Student: What is the target, and where does the binder sit?

Tutor: It is a thioredoxin domain-containing protein from Candidatus Ruthturnera calyptogenae, possibly just one domain of it. The site spans helices, strands and loops. All structures and outcomes here are computed predictions, so real binding may differ.

Student: The target sequence is: MFPNVEGRDFYSNESVLLSDLFSDKVSLVNVWASWCVTCRQEHQMMMNIANNKDLLLIGINYKDTKVDGKRYLEMLGNPFDVILFDPNGKIGLDLGVYATPETFLVNQQGVILHKHIGAIDSKVWEEGFIPHIKKKVI

The starting nanobody, numbered sequentially rather than by an antibody scheme, is: QVQLQESGGGLVQAGGSLRLSCAASGSTFNINREGWYRQAPGKEREFVAAIISNGITLYADSVKGRFTISRDNAKNTVYLQMNSLKPEDTAVYYCAVRLRGGPFYDYWGQGTQVTVSS

Predicted starting complex, target first:
């Protein structure tokens, strides 16, 4: 089960329970930071994945500032439907994340279907994530 | 480009209700997030409510249980139902939209005044 963690919505600064974001779609939870070189390397892949309307993309802005995170997204584009702000790394700690990027695939009930540490490229996506997404068809 | 028009503001007594509307026109197919903000005299603009593309709603703590955000996709209109209004809800209310792929809110309405008398 995905941990029941509380964070702040990046746009509104409103308190959000992460499990409340899980809905009628499978969710992709991506832990990222503006200072993370590997996150930048995967960013276009995240933008491409965001075109998939069957997924909800949740960003965790890990040990960052709003100014730097905002600038990063302005420069590269924002693939996320929702971003939680994690300036002190508390959300990352509760998720067991020590480095960025790290990505979780989570079903509507909060069950972790797949986890990947490091950048997602086409091979990781097709072989690691897609099989769990397609099982939802049944 | 997107144009936003708020309506539904006015004067109401404490405990009363109002429904605000935000009609979107123009190139609306890319709208990913719609929200309401408010600004009282002498204060900074503050978040009120938002609705996201998959229907998830977010509310400021000060309005939870009293305000409800909803969307009518056929009319490209977002509503804010405000119940149990208090004098501290007095403000100019602004709607805003975020386009898919954009970093933050790209377009803002001109605002509608809500005044709650005690």
């Amino acid at each position: 089960m995905f941990p029941n963690v509380e964070g702040r919505d990046f746009y509104s600064n409103e308190s959000v329970l992460l499990s409340d974001l899980f809905s009628d779609k499978v969710s992709l939870v991506n832990v990222w930071a503006s200072w993370c070189v590997t996150c930048r390397q995967e960013h276009q892949m995240m933008m491409n994945i965001a075109n998939n309307k069957d997924l909800l993309l949740i960003g965790i802005n890990y040990k960052d500032t709003k100014v730097d995170g905002k600038r990063y997204l302005e420069m590269l584009g924002n693939p996320f439907d929702v971003i939680l702000f994690d300036p002190n790394g508390k959300i990352g700690l509760d998720l067991g994340v020590y480095a960025t990027p790290e990505t979780f695939l989570v079903n509507q009930q909060g069950v972790i279907l797949h986890k990947h540490i490091g950048a997602i490229d086409s091979k990781v996506w097709e072989e690691g994530f897609i099989p769990h997404i397609k099982k939802k068809v049944i | 480009q997107v144009q936003l028009q708020e309506s539904g503001g006015g004067l109401v007594q404490a405990g009363g209700s109002l429904r605000l509307s935000c009609a979107a026109s123009g190139s609306t197919f890319n709208i990913n997030r719609e929200g309401w903000y408010r600004q009282a005299p002498g204060k900074e603009r503050e978040f009120v409510a938002a609705i996201i593309s998959n229907g998830i709603t977010l509310y400021a703590d000060s309005v939870k249980g009293r305000f409800t955000i909803s969307r009518d996709n056929a009319k490209n209109t977002v509503y804010l139902q405000m119940n149990s209004l208090k004098p501290e809800d007095t403000a100019v209310y602004y709607c805003a939209v975020r386009l898919r792929g954009g970093p933050f809110y790209d377009y803002w309405g001109q605002g509608t005044q809500v005044t709650v008398s005690s």

Each design modifies the template, the best design so far. What about serine 53 to arginine in CDR2, with phenylalanine 104 to leucine in CDR3?

Tutor: Ser53 grazes the target's Asp81, and Phe104 rests against its Tyr11 and Lys70. Predicted binding is weaker. No reliable pose emerges, and either replacement could be responsible.

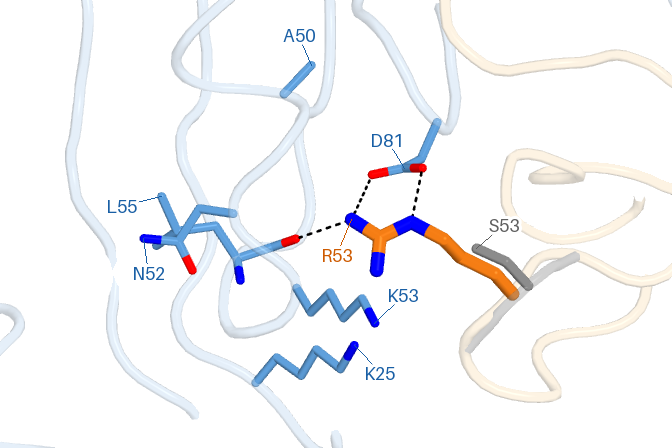
Serine 53 to arginine near target Lys53 and Asp81, with the old side chain gray, the new one orange and target residues blue. These views use one predicted model apiece and draw its polar contacts as dashes; some don't hold up in repeat predictions, and the text doesn't count them.

Student: And isoleucine 56 to valine, in CDR2?

Tutor: Ile56 lies against the target's Leu21. This design has stronger predicted binding and becomes the template. Valine, one carbon smaller, keeps the same hydrophobic contact, so the contacts don't explain the gain.

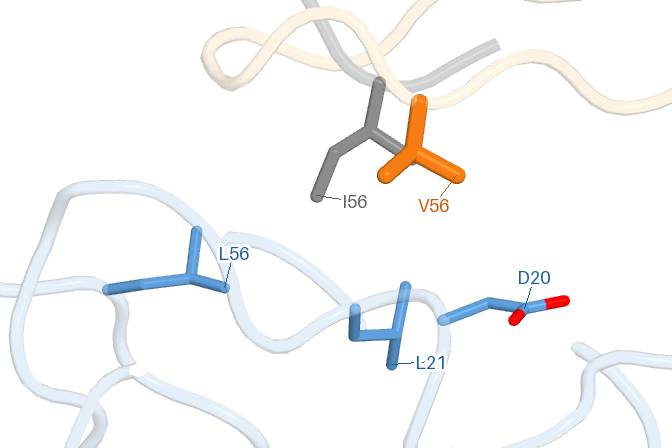
Isoleucine 56 to valine beside target Leu21 and Leu56.

Student: What of leucine 58 to arginine, with phenylalanine 104 to leucine?

Tutor: Leu58, in CDR2, leans on the target's Asp9, and Phe104 now meets only its Tyr11. Predicted binding is much weaker. Arginine could in principle pair with aspartate, but no dependable pose shows it doing so.

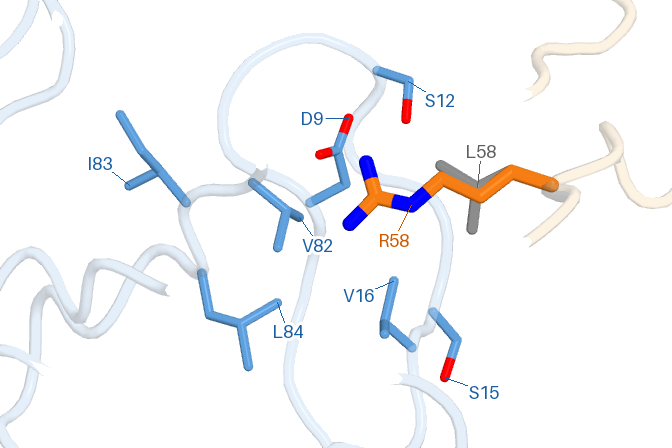
Leucine 58 to arginine, overlaid on the earlier pose, near target Asp9 and Val82.

Student: Suppose we change asparagine 54 to leucine and glycine 101 to threonine?

Tutor: Asn54, in CDR2, hydrogen-bonds to the target's Leu21 backbone and touches its Ser23 and Leu56. Gly101, in CDR3, shares a backbone hydrogen bond with target Asn78. The pair greatly weakens predicted binding, leaving the pose uncertain. Leucine's side chain cannot hydrogen-bond, which may contribute.

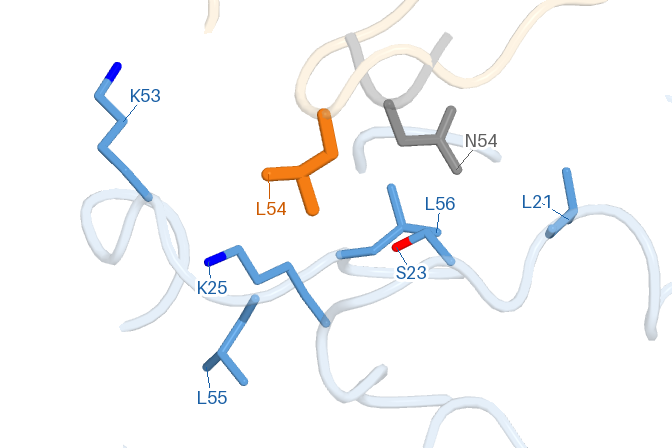
Asparagine 54 to leucine near target Leu21, Ser23 and Leu56.

Student: How about isoleucine 52 to leucine, with serine 53 to arginine?

Tutor: Both CDR2 residues skim the target, Ile52 at Asp81 and Val82, Ser53 at Leu56 and Asp81. Binding is predicted to be far weaker, with no trustworthy pose. Such light contacts explain little, though altered branching or added bulk might disturb the loop.

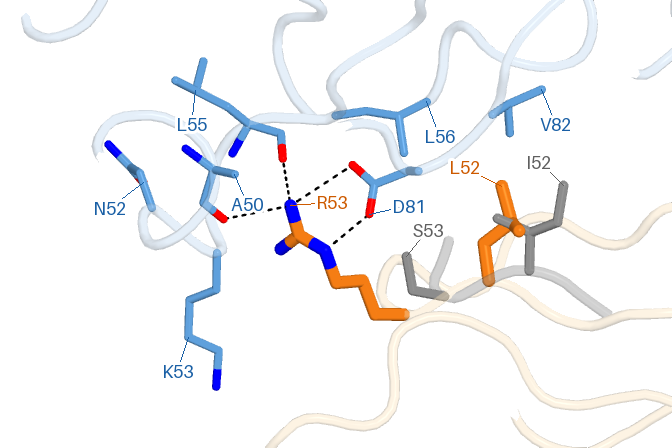
Isoleucine 52 to leucine and serine 53 to arginine near target Leu56, Asp81 and Val82.

Student: And arginine 33 to glutamate, with phenylalanine 104 to proline?

Tutor: Arg33, in CDR1, forms a salt bridge with the target's Asp9, while Phe104 contacts its Tyr11. Much weaker binding is predicted, and the placement is unresolved. Glutamate would probably repel Asp9, but proline could also distort CDR3.

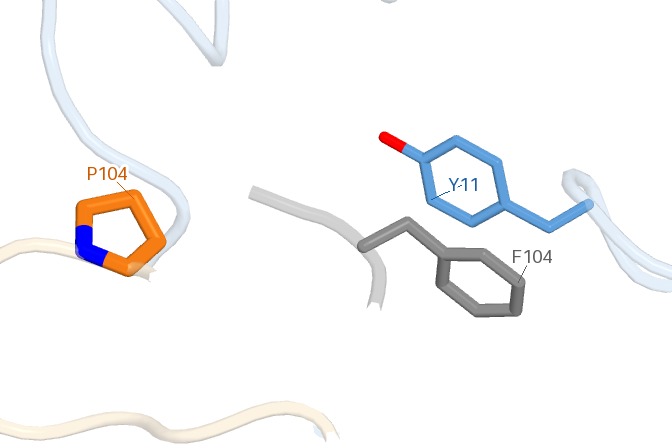
Phenylalanine 104 to proline, overlaid on the earlier pose, beside target Tyr11.

Student: What does glycine 101 to aspartate do alone?

Tutor: Gly101 makes that backbone bond to the target's Asn78. Predicted binding weakens. Aspartate holds no lasting contact, perhaps because a charged group is poorly suited to a spot near the target's hydrophobic Met47.

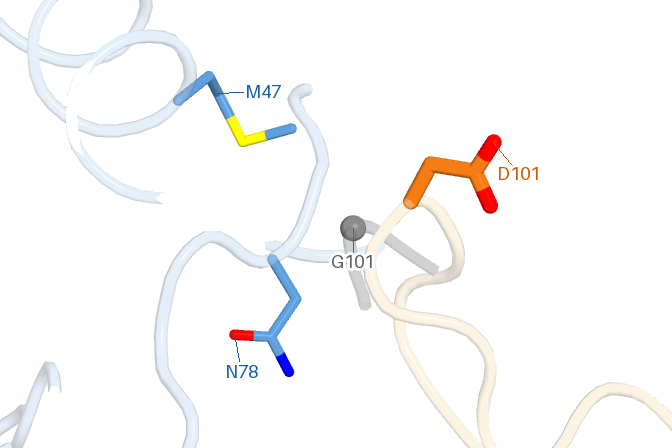
Glycine 101 to aspartate near target Met47 and Asn78.

Student: What about isoleucine 52 to asparagine, with glycine 102 to threonine?

Tutor: Ile52 brushes the target's Asp81 and Val82, and Gly102, in CDR3, brushes its Asn78. This design is far weaker in predicted binding and has no convincing pose. A polar group may suit Val82 poorly, or the loop may need glycine's flexibility.

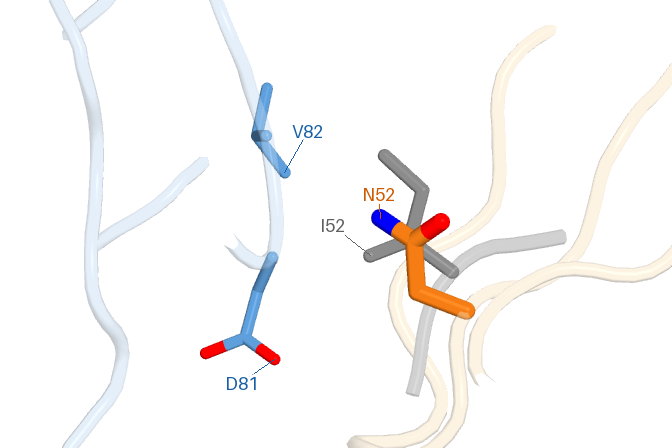
Isoleucine 52 to asparagine near target Asp81 and Val82.

Student: And asparagine 32 to arginine, with phenylalanine 104 to isoleucine?

Tutor: Asn32, in CDR1, hydrogen-bonds to the target's Asp81, and Phe104 sits against its Tyr11. Predicted binding becomes much weaker, without a reliable pose. Arginine may be too long for asparagine's place, though the two effects can't be separated.

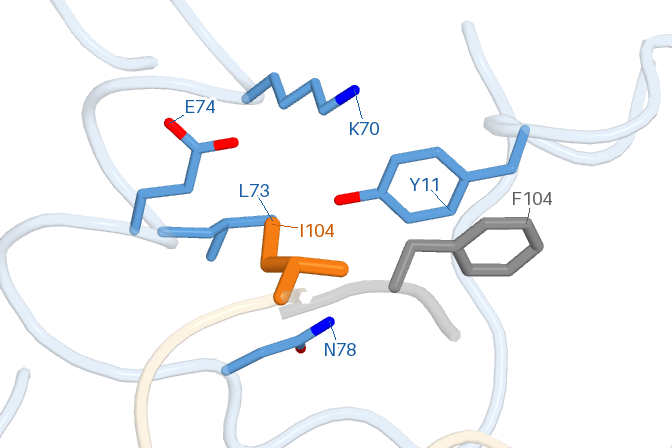
Phenylalanine 104 to isoleucine, overlaid on the earlier pose, near target Tyr11 and Lys70.

Student: How about glutamate 34 to methionine, with phenylalanine 104 to glutamate?

Tutor: Glu34, in CDR1, has no consistent target contact, while Phe104 has Tyr11. Predicted binding is much stronger, and both replacements enter the template. Glu104 forms a salt bridge with the target's Lys70, hydrogen-bonds to its Tyr11 and Asn78, and lies along its Leu73 and Glu74. Elsewhere, binder Arg100 gains a bond to the target's Asn52 backbone, while binder Arg98 trades its bonds to the Asn78 and Phe80 backbone for contact with Tyr11.

Glutamate plausibly satisfies polar groups that phenylalanine cannot. Met34 still makes no steady contact, but it could help by shaping the binder, so neither replacement earns sole credit.

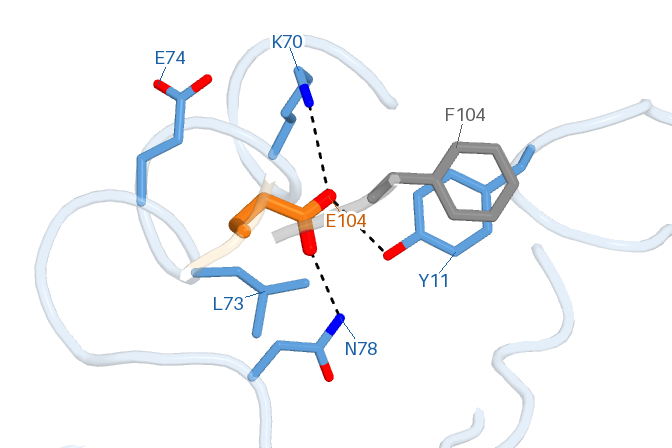
Phenylalanine 104 to glutamate, with the old binder overlaid on the new pose, near target Tyr11, Lys70 and Asn78.

Student: What happens with glycine 101 to phenylalanine and glycine 102 to aspartate?

Tutor: Both glycines now hydrogen-bond to the target's Asn78 backbone. Weaker binding is predicted. Both positions still bond to Asn78, and Phe101 reaches the target's Met47 and Ala50, but binder Arg100 loses its bonds to the target's Asn52 and Leu55 backbone. The added bulk may displace that arginine.

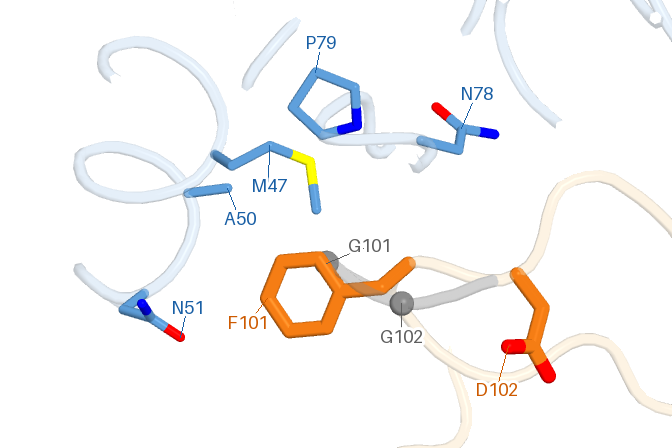
Glycine 101 to phenylalanine and glycine 102 to aspartate near target Met47, Ala50 and Asn78.

Student: And glycine 101 to alanine, with tyrosine 105 to glycine?

Tutor: Gly101 bonds to the target's Asn78, and Tyr105, also in CDR3, has no stable contact. Predicted binding strengthens, making this the template. Ala101 keeps the backbone bond and adds a methyl group against target Ala50, while Gly105 just reaches target Lys70. The methyl may fill a small gap, or losing tyrosine may ease the loop.

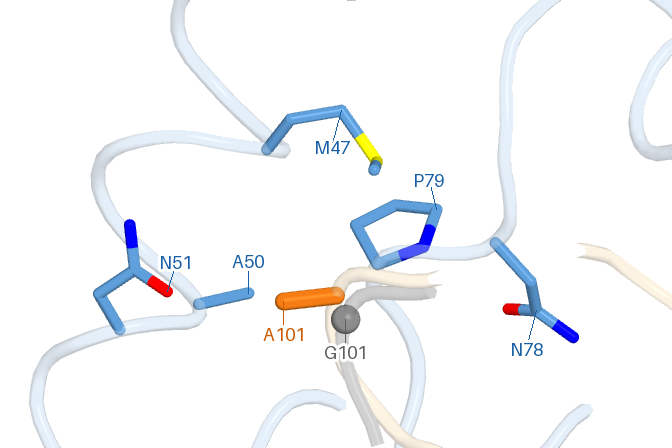
Glycine 101 to alanine near target Ala50 and Asn78.

Student: What of arginine 100 to tryptophan, with glycine 102 to arginine?

Tutor: Arg100 forms a salt bridge with the target's Asp81 and hydrogen-bonds to its backbone at Ala50, Asn52 and Leu55. Gly102 bonds to its Asn78. Predicted binding is far weaker, and no credible pose remains. Tryptophan lacks arginine's charge and multiple hydrogen-bond donors, and Arg102 may add crowding.

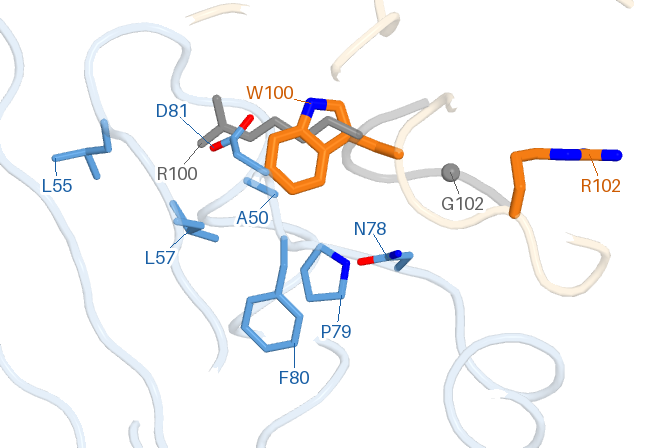
Arginine 100 to tryptophan and glycine 102 to arginine, overlaid on the earlier pose, near target Ala50, Asn78 and Asp81.

Student: How does isoleucine 52 to methionine fare?

Tutor: Ile52 nestles against the target's Val82. This replacement alone makes predicted binding much weaker and the pose uncertain. Since leucine and asparagine also appear in weaker designs, isoleucine's particular branched shape probably matters more than hydrophobicity alone.

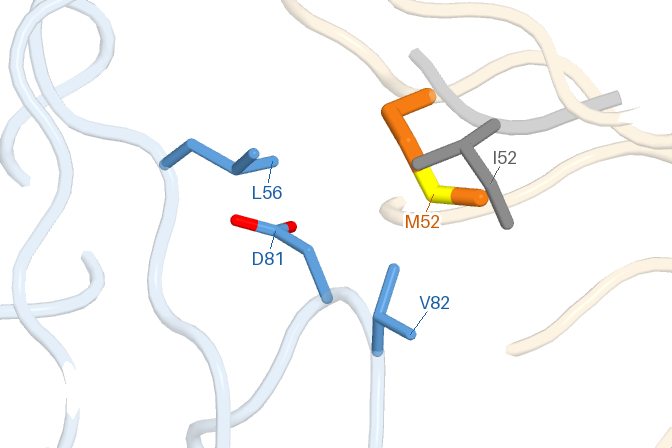
Isoleucine 52 to methionine near target Asp81 and Val82.

Student: And valine 56 to proline, with glycine 105 to threonine?

Tutor: Val56 contacts the target's Leu21, and Gly105 grazes its Lys70. The prediction is much weaker binding. Pro56 touches target Leu21 and Leu56, and Thr105 holds no contact. The pose shifts, parting binder Asn54 from target Leu56 and breaking the bonds from binder Arg98 to Tyr11 and Arg100 to Ala50. Either replacement might restrict its loop's backbone.

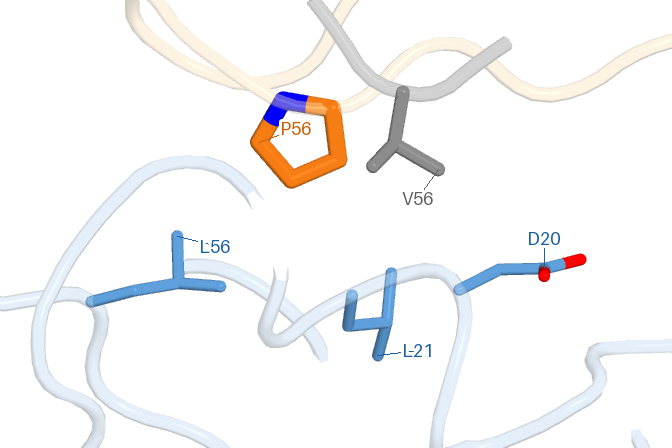
Valine 56 to proline near target Leu21 and Leu56.

Student: What about arginine 100 to histidine?

Tutor: Arg100 ties together the target's Asp81 and nearby backbone. Predicted binding is far weaker. His100 keeps no steady contact, and binder Asn32, Arg33 and Arg98 lose contacts too. Shorter and mostly neutral, histidine probably cannot replace an anchor that supports the wider interface.

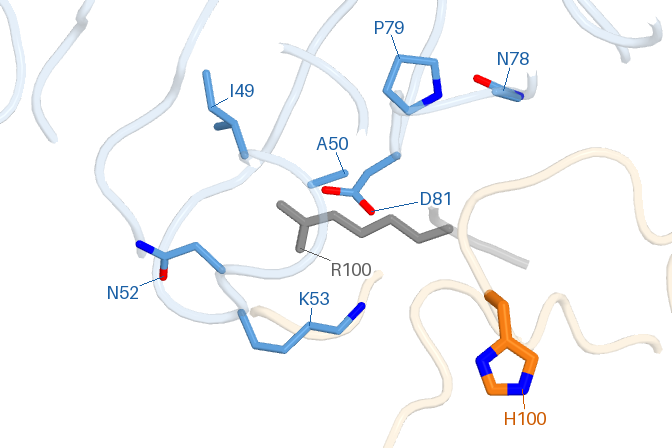
Arginine 100 to histidine near target Ala50, Asn52 and Asp81.

Student: Which design is best overall?

Tutor: The template carrying Met34, Val56, Ala101, Glu104 and Gly105. Its predicted binding is much stronger than the start's, with a confidently modelled interface. Its sequence is: QVQLQESGGGLVQAGGSLRLSCAASGSTFNINRMGWYRQAPGKEREFVAAIISNGVTLYADSVKGRFTISRDNAKNTVYLQMNSLKPEDTAVYYCAVRLRAGPEGDYWGQGTQVTVSS

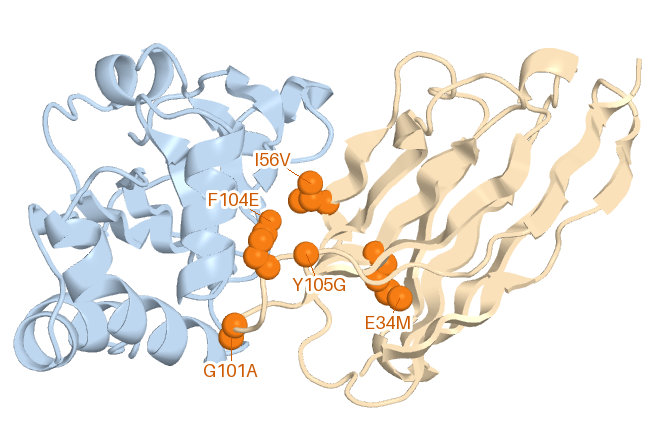
The final complex, with the target pale blue, the binder pale orange and side chains that differ from the start as orange spheres.

Student: So what does this target want from a binder?

Tutor: The predictions favor arginine at binder position 100, gripping target Asp81 and nearby backbone, and glutamate at 104, tested together with Met34, facing target Lys70, Tyr11 and Asn78. Between them, they favor small residues at 101 and 102, whose backbone bonds to Asn78. In CDR2, they favor isoleucine at 52 against target Val82 and valine at 56 against Leu21. The best design also retains Asn32 at target Asp81 and Arg33 at Asp9.

They argue against replacing Arg100 or Ile52, or putting aspartate at 101. Bulk at 101 or 102, proline at 56 and reversed charge at 33 also look unfavorable, though that evidence comes only from paired replacements.